A tyrosine on a strand of the chloroplast translation initiation factor IF-1 marks our target site, together with a methionine, a leucine and a cluster of arginines. The binder was a helical miniprotein of 73 residues. Every structure and every change in binding here was computed, not measured.

The target: MKEQKWIHEGLITESLPNGMFWVRLDNEDPILGYVSGRIRRSSIRILPGDRVKIEVSRYDSTRGRIIYRLRNKDSND

The starting binder: MSDEDEDLIDPLVFQFLTGMLSSKKVREAVKAKMSKKQRRLFDVAHRVYRESEVKNFNIIADAVIAEVKRLEQ

Predicted starting complex, target first:
Amino acid sequence: MKEQKWIHEGLITESLPNGMFWVRLDNEDPILGYVSGRIRRSSIRILPGDRVKIEVSRYDSTRGRIIYRLRNKDSND
Amino acid sequence: MSDEDEDLIDPLVFQFLTGMLSSKKVREAVKAKMSKKQRRLFDVAHRVYRESEVKNFNIIADAVIAEVKRLEQ
């Protein structure tokens, strides 16, 4: 059985000048995040208002790695 | 250079940029828990961070990765 990192969902609330982000988790905790290498090499831009998945270390729950940008912009009639 | 190496590098760059590794005492304590290969990666990340004129995560992380790849050639 493989051990896992904690993966949370949250909202990007602020883009910082040094390339990091404030992420508000769904439980309201603020997390300082950086983007994964996969996102960095893609054309994906992370902006305030985006929802993301973020990996959080068991050793420091105030910091994390943004691994995925969620998309829920589809509207259906 | 492996995906595992990148997964070590990015957190180190983040830690340098957030000031977590500003103390030599802290840096030595972190390195004491690392393998020989991991310590080499740490030292490259530290050097690239120190030499970077622009303290931006994406720029420094990519620069560390590029330097590690150059040294492996």

From the binder's first helix, F14, L17 and T18 lay against the target's M20, while E6, D7 and D10 formed salt bridges with the target's R41, R65 and R40. Helix 4 and nearby loops supplied further contacts. Each variant was made from the best design so far, which I'll call the working design.

## Position 58

We begin with N to E at position 58, in helix 4, where asparagine rested against the target's R40. Carrying this edit, the binder formed a predicted interaction that about matched the working design's, so asparagine stayed. Glutamate also leaned on R40, but gained no salt bridge despite its charge.

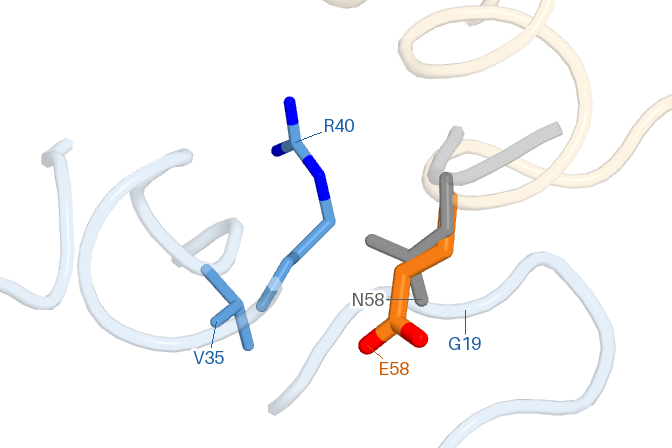
N to E at position 58 near the target's G19, V35 and R40, with the old side chain gray, the new one orange and target residues blue. The close-ups each come from a single predicted structure, whose polar contacts are dashed; the text goes by what most predictions agree on, which may be fewer bonds.

## Position 62

Next came D to L at position 62, a helix 4 aspartate salt-bridged to the target's R40. When this edit was applied, modelled binding weakened sharply. The binder could not be placed reliably, plausibly because leucine cannot pair with arginine's charge.

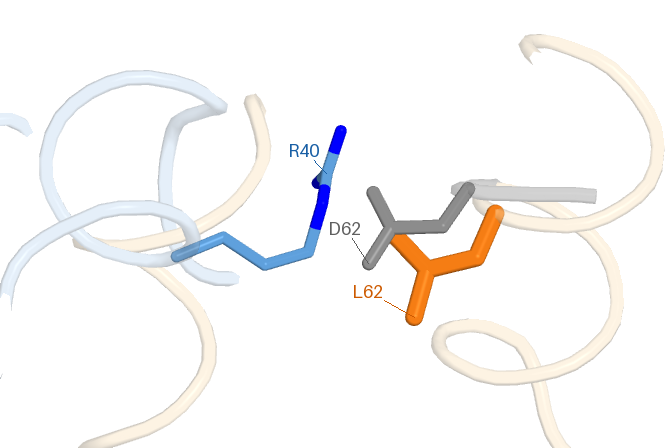
D to L at position 62, overlaid on the earlier pose beside the target's R40.

## Positions 57 and 58

This variant combined F to K at position 57 with N to W at position 58. F57 touched the target's Y34 and shared a backbone hydrogen bond with its N18, while N58 met its R40. Once both were in, the binder was predicted to hold far more loosely. No dependable pose emerged, and this variant could not apportion the blame.

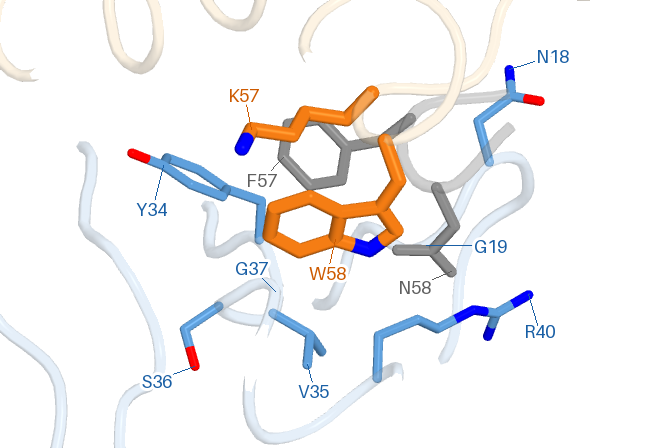
F to K at position 57 and N to W at position 58, near the target's N18, Y34 and R40.

## Position 14

F to I at position 14 altered a helix 1 residue nestled among the target's M20, L32, Y34 and R63. So edited, the binder was expected to bind far less readily. Its placement became uncertain. Isoleucine is hydrophobic too, but probably could not cover that patch as a broad ring did.

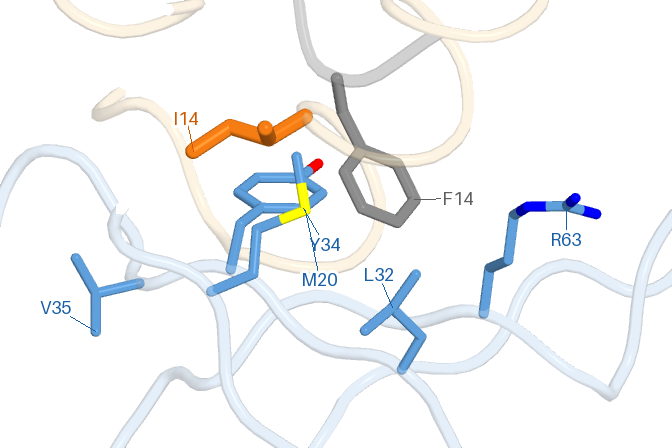
F to I at position 14, overlaid on the earlier pose among the target's M20, L32, Y34 and R63.

## Position 57

F to Q at position 57 replaced the ring lying against the target's Y34. With this built in, the target was predicted to find the binder a far looser partner. There was no trustworthy pose, though losing aromatic packing seemed a likely cause.

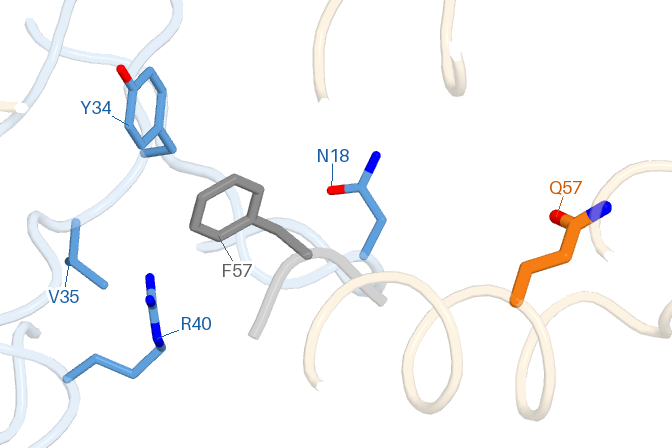
F to Q at position 57, overlaid on the earlier pose near the target's N18 and Y34.

## Back to position 62

D to I at position 62 again replaced the aspartate paired with the target's R40. Carrying isoleucine, the binder formed a far weaker computed interaction than the working design. No pose was convincing. Both hydrophobic replacements fared alike, suggesting that the charge mattered.

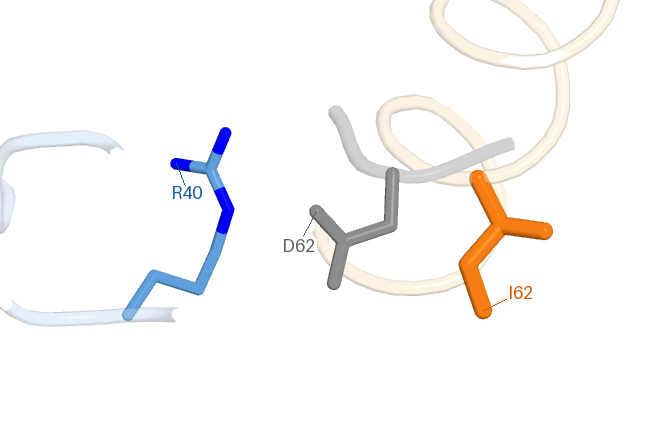
D to I at position 62, overlaid on the earlier pose beside the target's R40.

## Aspartate at position 57

F to D at position 57 put an acid where the ring had met the target's Y34. When this was applied, predicted binding fell steeply. The binder's position was left unresolved. Even on this arginine-rich target, negative charge apparently could not substitute for the ring.

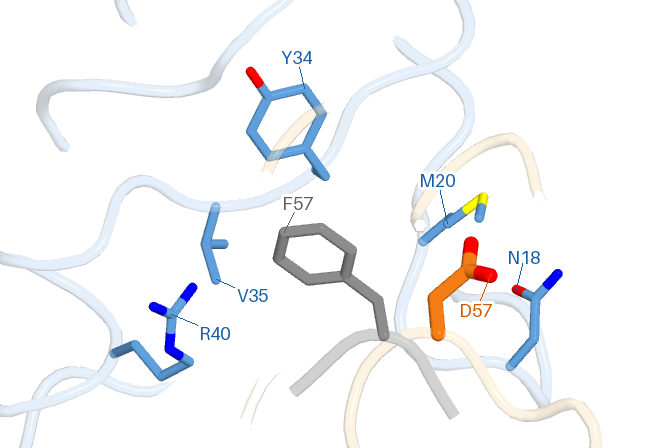
F to D at position 57, overlaid on the earlier pose near the target's N18, Y34 and R40.

## Position 20

Still on the starting sequence, M to R at position 20 changed a loop residue that touched the target's R63. Once it was made, the binder was predicted to bind more tightly, and this became the working design. Arginine kept that contact and formed a salt bridge with the target's D60. The binder's T18 also gained a hydrogen bond to R63, and its N56 one to the backbone of the target's P17. Together these presumably outweighed having two positive charges close together.

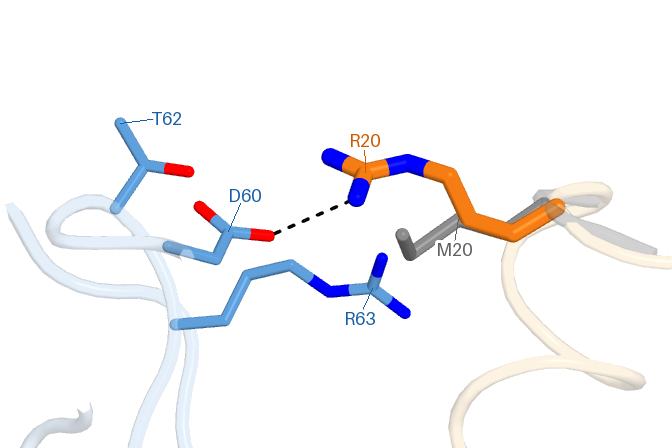
M to R at position 20, with the target's D60, T62 and R63.

## Position 17

L to M at position 17 exchanged a helix 1 leucine resting on the target's M20. With methionine, the binder was expected to bind more readily, and the edit was kept. The new side chain reached the target's N18 as well as M20, probably because it is longer and more flexible.

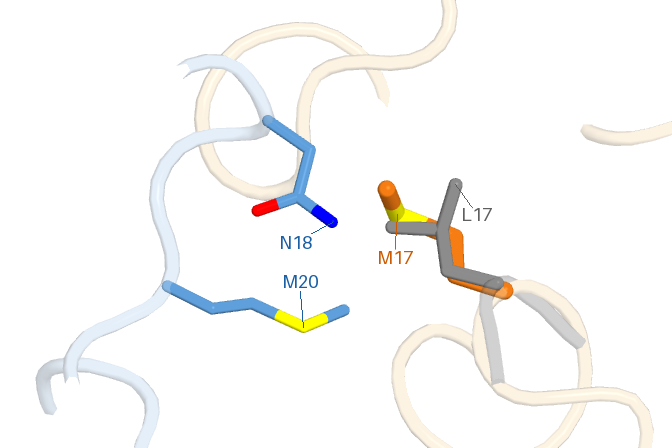
L to M at position 17, with the target's N18 and M20.

## Position 3

D to E at position 3 lengthened a helix 1 acid that had no lasting target contact. In the prediction, the target found this binder an essentially unchanged partner, and aspartate stayed. Glutamate made no stable contact either.

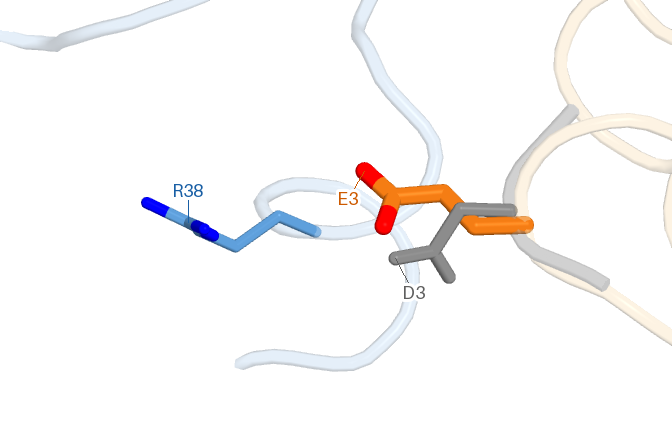
D to E at position 3, near the target's R38.

## Position 42

F to V at position 42 changed a helix 3 residue away from the interface. Carrying valine, the binder formed a weaker predicted interaction, so phenylalanine remained. Valine did not engage the target either, so contacts could not explain this; perhaps the ring supported the binder's fold.

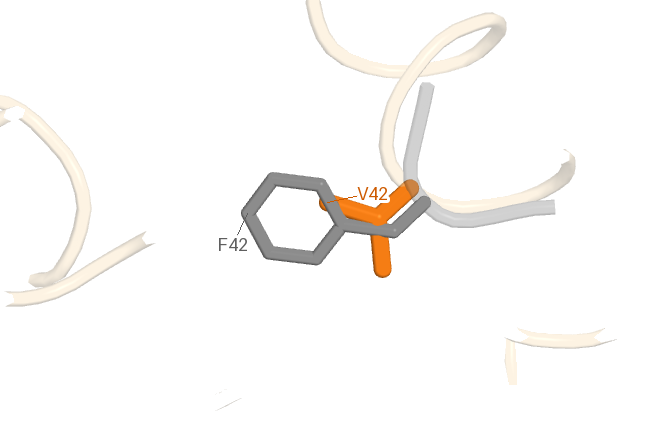
F to V at position 42, with no target residue close enough to draw.

## Position 15

Q to E at position 15 charged a helix 1 residue that only grazed the target's R63. When it was applied, modelled binding stayed about level, and the working design stood. Glutamate did form a salt bridge with R63, but such pairs may barely repay the cost of shedding water.

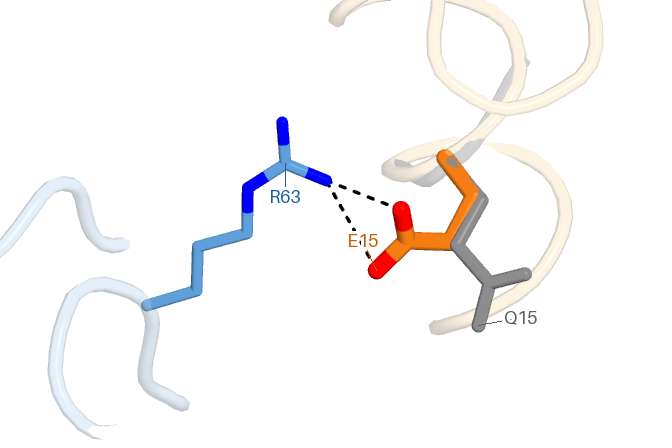
Q to E at position 15, beside the target's R63.

## Positions 11 and 15

Then P to K at position 11 arrived together with Q to E at position 15. The proline, also in helix 1, had brushed the target's Y34, and the glutamine its R63. Once both were made, the binder was predicted to hold more tightly, and both were carried forward. K11 formed a salt bridge with the target's E3, and E15 one with R63. Since E15 alone had changed little, the edit at position 11 seemed to matter, by itself or in partnership. Removing proline may also have steadied the helix.

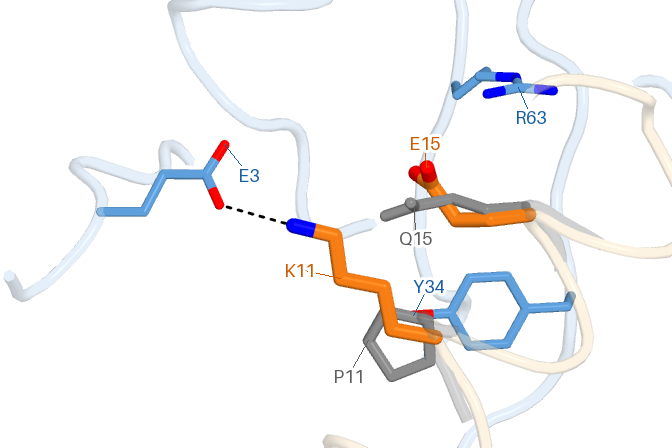
P to K at position 11 and Q to E at position 15, with the target's E3, Y34 and R63.

## Position 12

L to I at position 12 reshaped a helix 1 residue with no regular target partner. So edited, the binder was expected to bind much as before, and leucine stayed. Isoleucine likewise remained out of the interface.

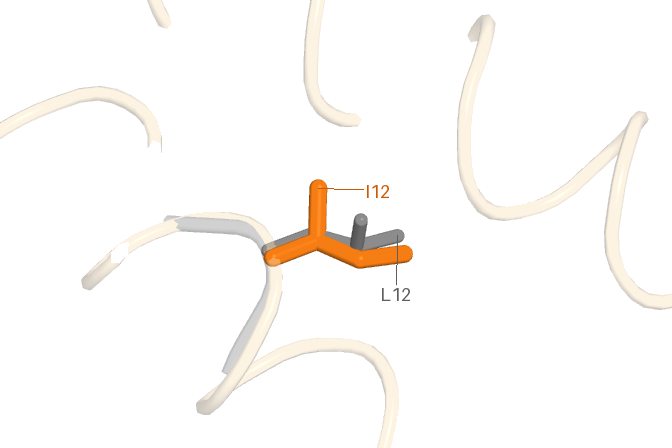
L to I at position 12, with no target residue near enough to show.

## Asparagine at position 57

F to N at position 57 removed the ring from beside the target's Y34. With this built in, the target was predicted to find the binder a looser partner, and the edit was dropped. Asparagine kept the backbone hydrogen bond to the target's N18 and touched its M20, but no longer Y34. The binder's D10 picked up contact with Y34 and a hydrogen bond to the target's G37 backbone, apparently too little to replace the ring.

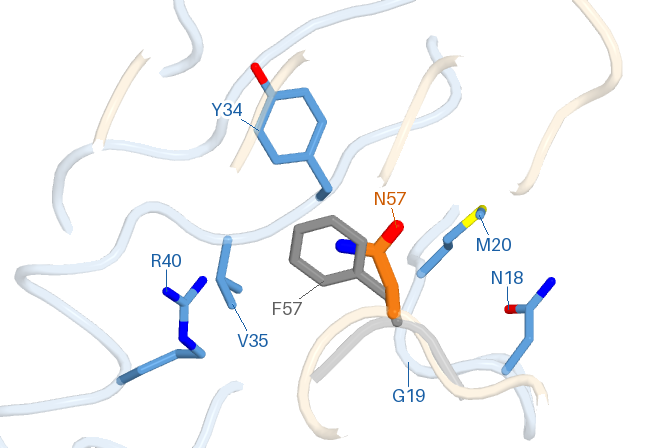
F to N at position 57, near the target's N18, M20 and Y34.

## Positions 3 and 37

D to E at position 3 returned alongside K to R at position 37, in helix 3; neither old residue consistently met the target. Carrying both, the binder formed a computed interaction much like the working design's, and neither was kept. This time the glutamate paired with the target's R38, to no evident benefit, while the new arginine found no target partner.

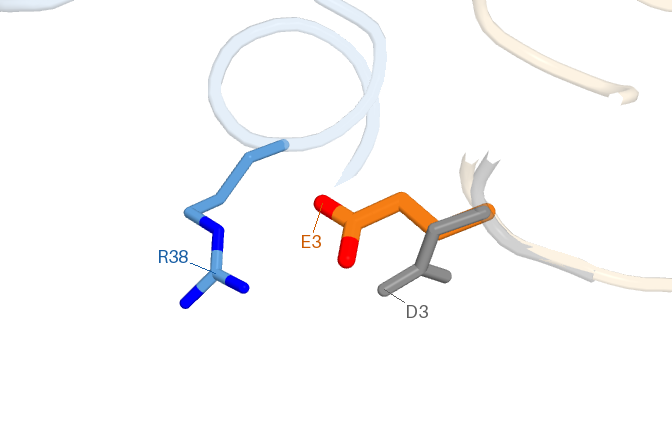
D to E at position 3, beside the target's R38.

## Positions 15 and 56

E to D at position 15 came with N to R at position 56. E15 had paired with the target's R63, while N56, in a loop, touched the target's N18 and hydrogen-bonded to its P17 backbone. When both were applied, predicted binding hardly moved, and the working design stood. Aspartate preserved the salt bridge, and arginine kept the N18 contact without the hydrogen bond. The binder's K11 also came near the like-charged R63. These changes may have been small or offsetting.

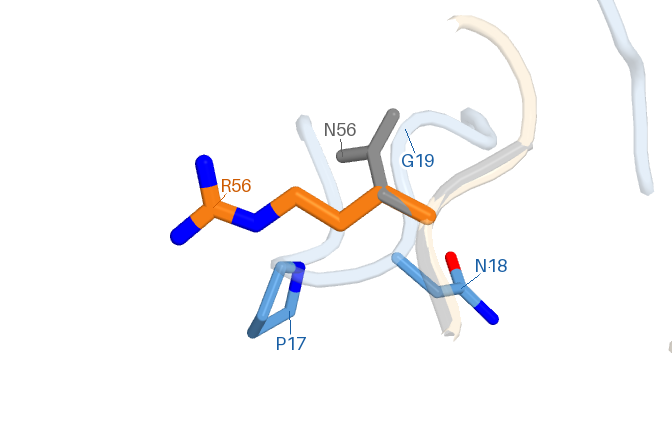
N to R at position 56, with the target's P17, N18 and G19.

## Position 40

R to M at position 40 concerned the binder's own arginine, in helix 3, which had no sustained target contact. With methionine, the binder was expected to bind about as before, and the edit was left behind. The new side chain also lay clear of the target.

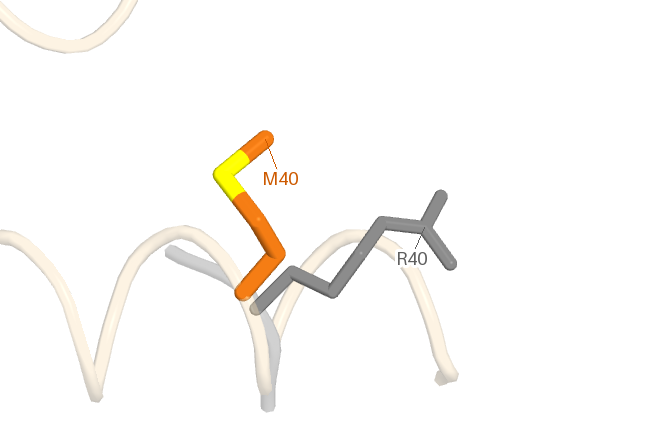
R to M at binder position 40, with no target residue close enough to draw.

## What this target wanted

The best design carried P to K at position 11, Q to E at position 15, L to M at position 17 and M to R at position 20. Its predicted binding was far better than the starting binder's, with a confidently modelled interface.

Its sequence: MSDEDEDLIDKLVFEFMTGRLSSKKVREAVKAKMSKKQRRLFDVAHRVYRESEVKNFNIIADAVIAEVKRLEQ

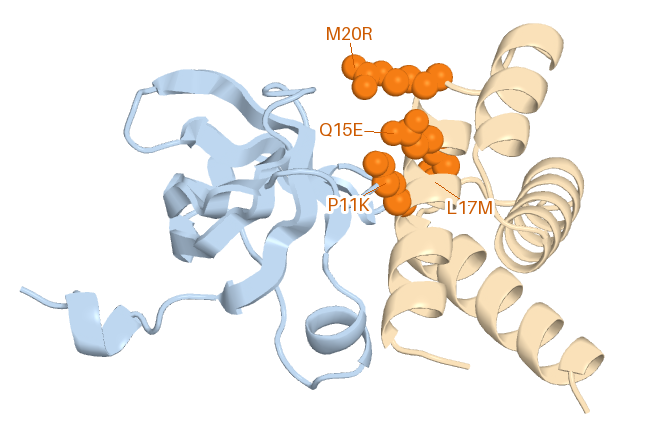
The whole final complex, with the target pale blue, the binder pale orange and side chains that differ from the start as orange spheres.

So what should you take away? The predictions favored phenylalanine at binder positions 14 and 57, both against the target's Y34, and a flexible methionine at 17 reaching the target's N18 and M20. Around these they favored complementary charges: aspartate at 62 for the target's R40, arginine at 20 for its D60, and lysine at 11 for its E3, accompanied by an acid at 15 for its R63. The binder's E6, D7 and D10 also paired with target arginines, though they were never varied.

The predictions argued against replacing either interface ring, making position 62 hydrophobic, or shrinking the binder's F42. They also gave no reason to count on every new salt bridge, since some appeared without any expected gain in binding.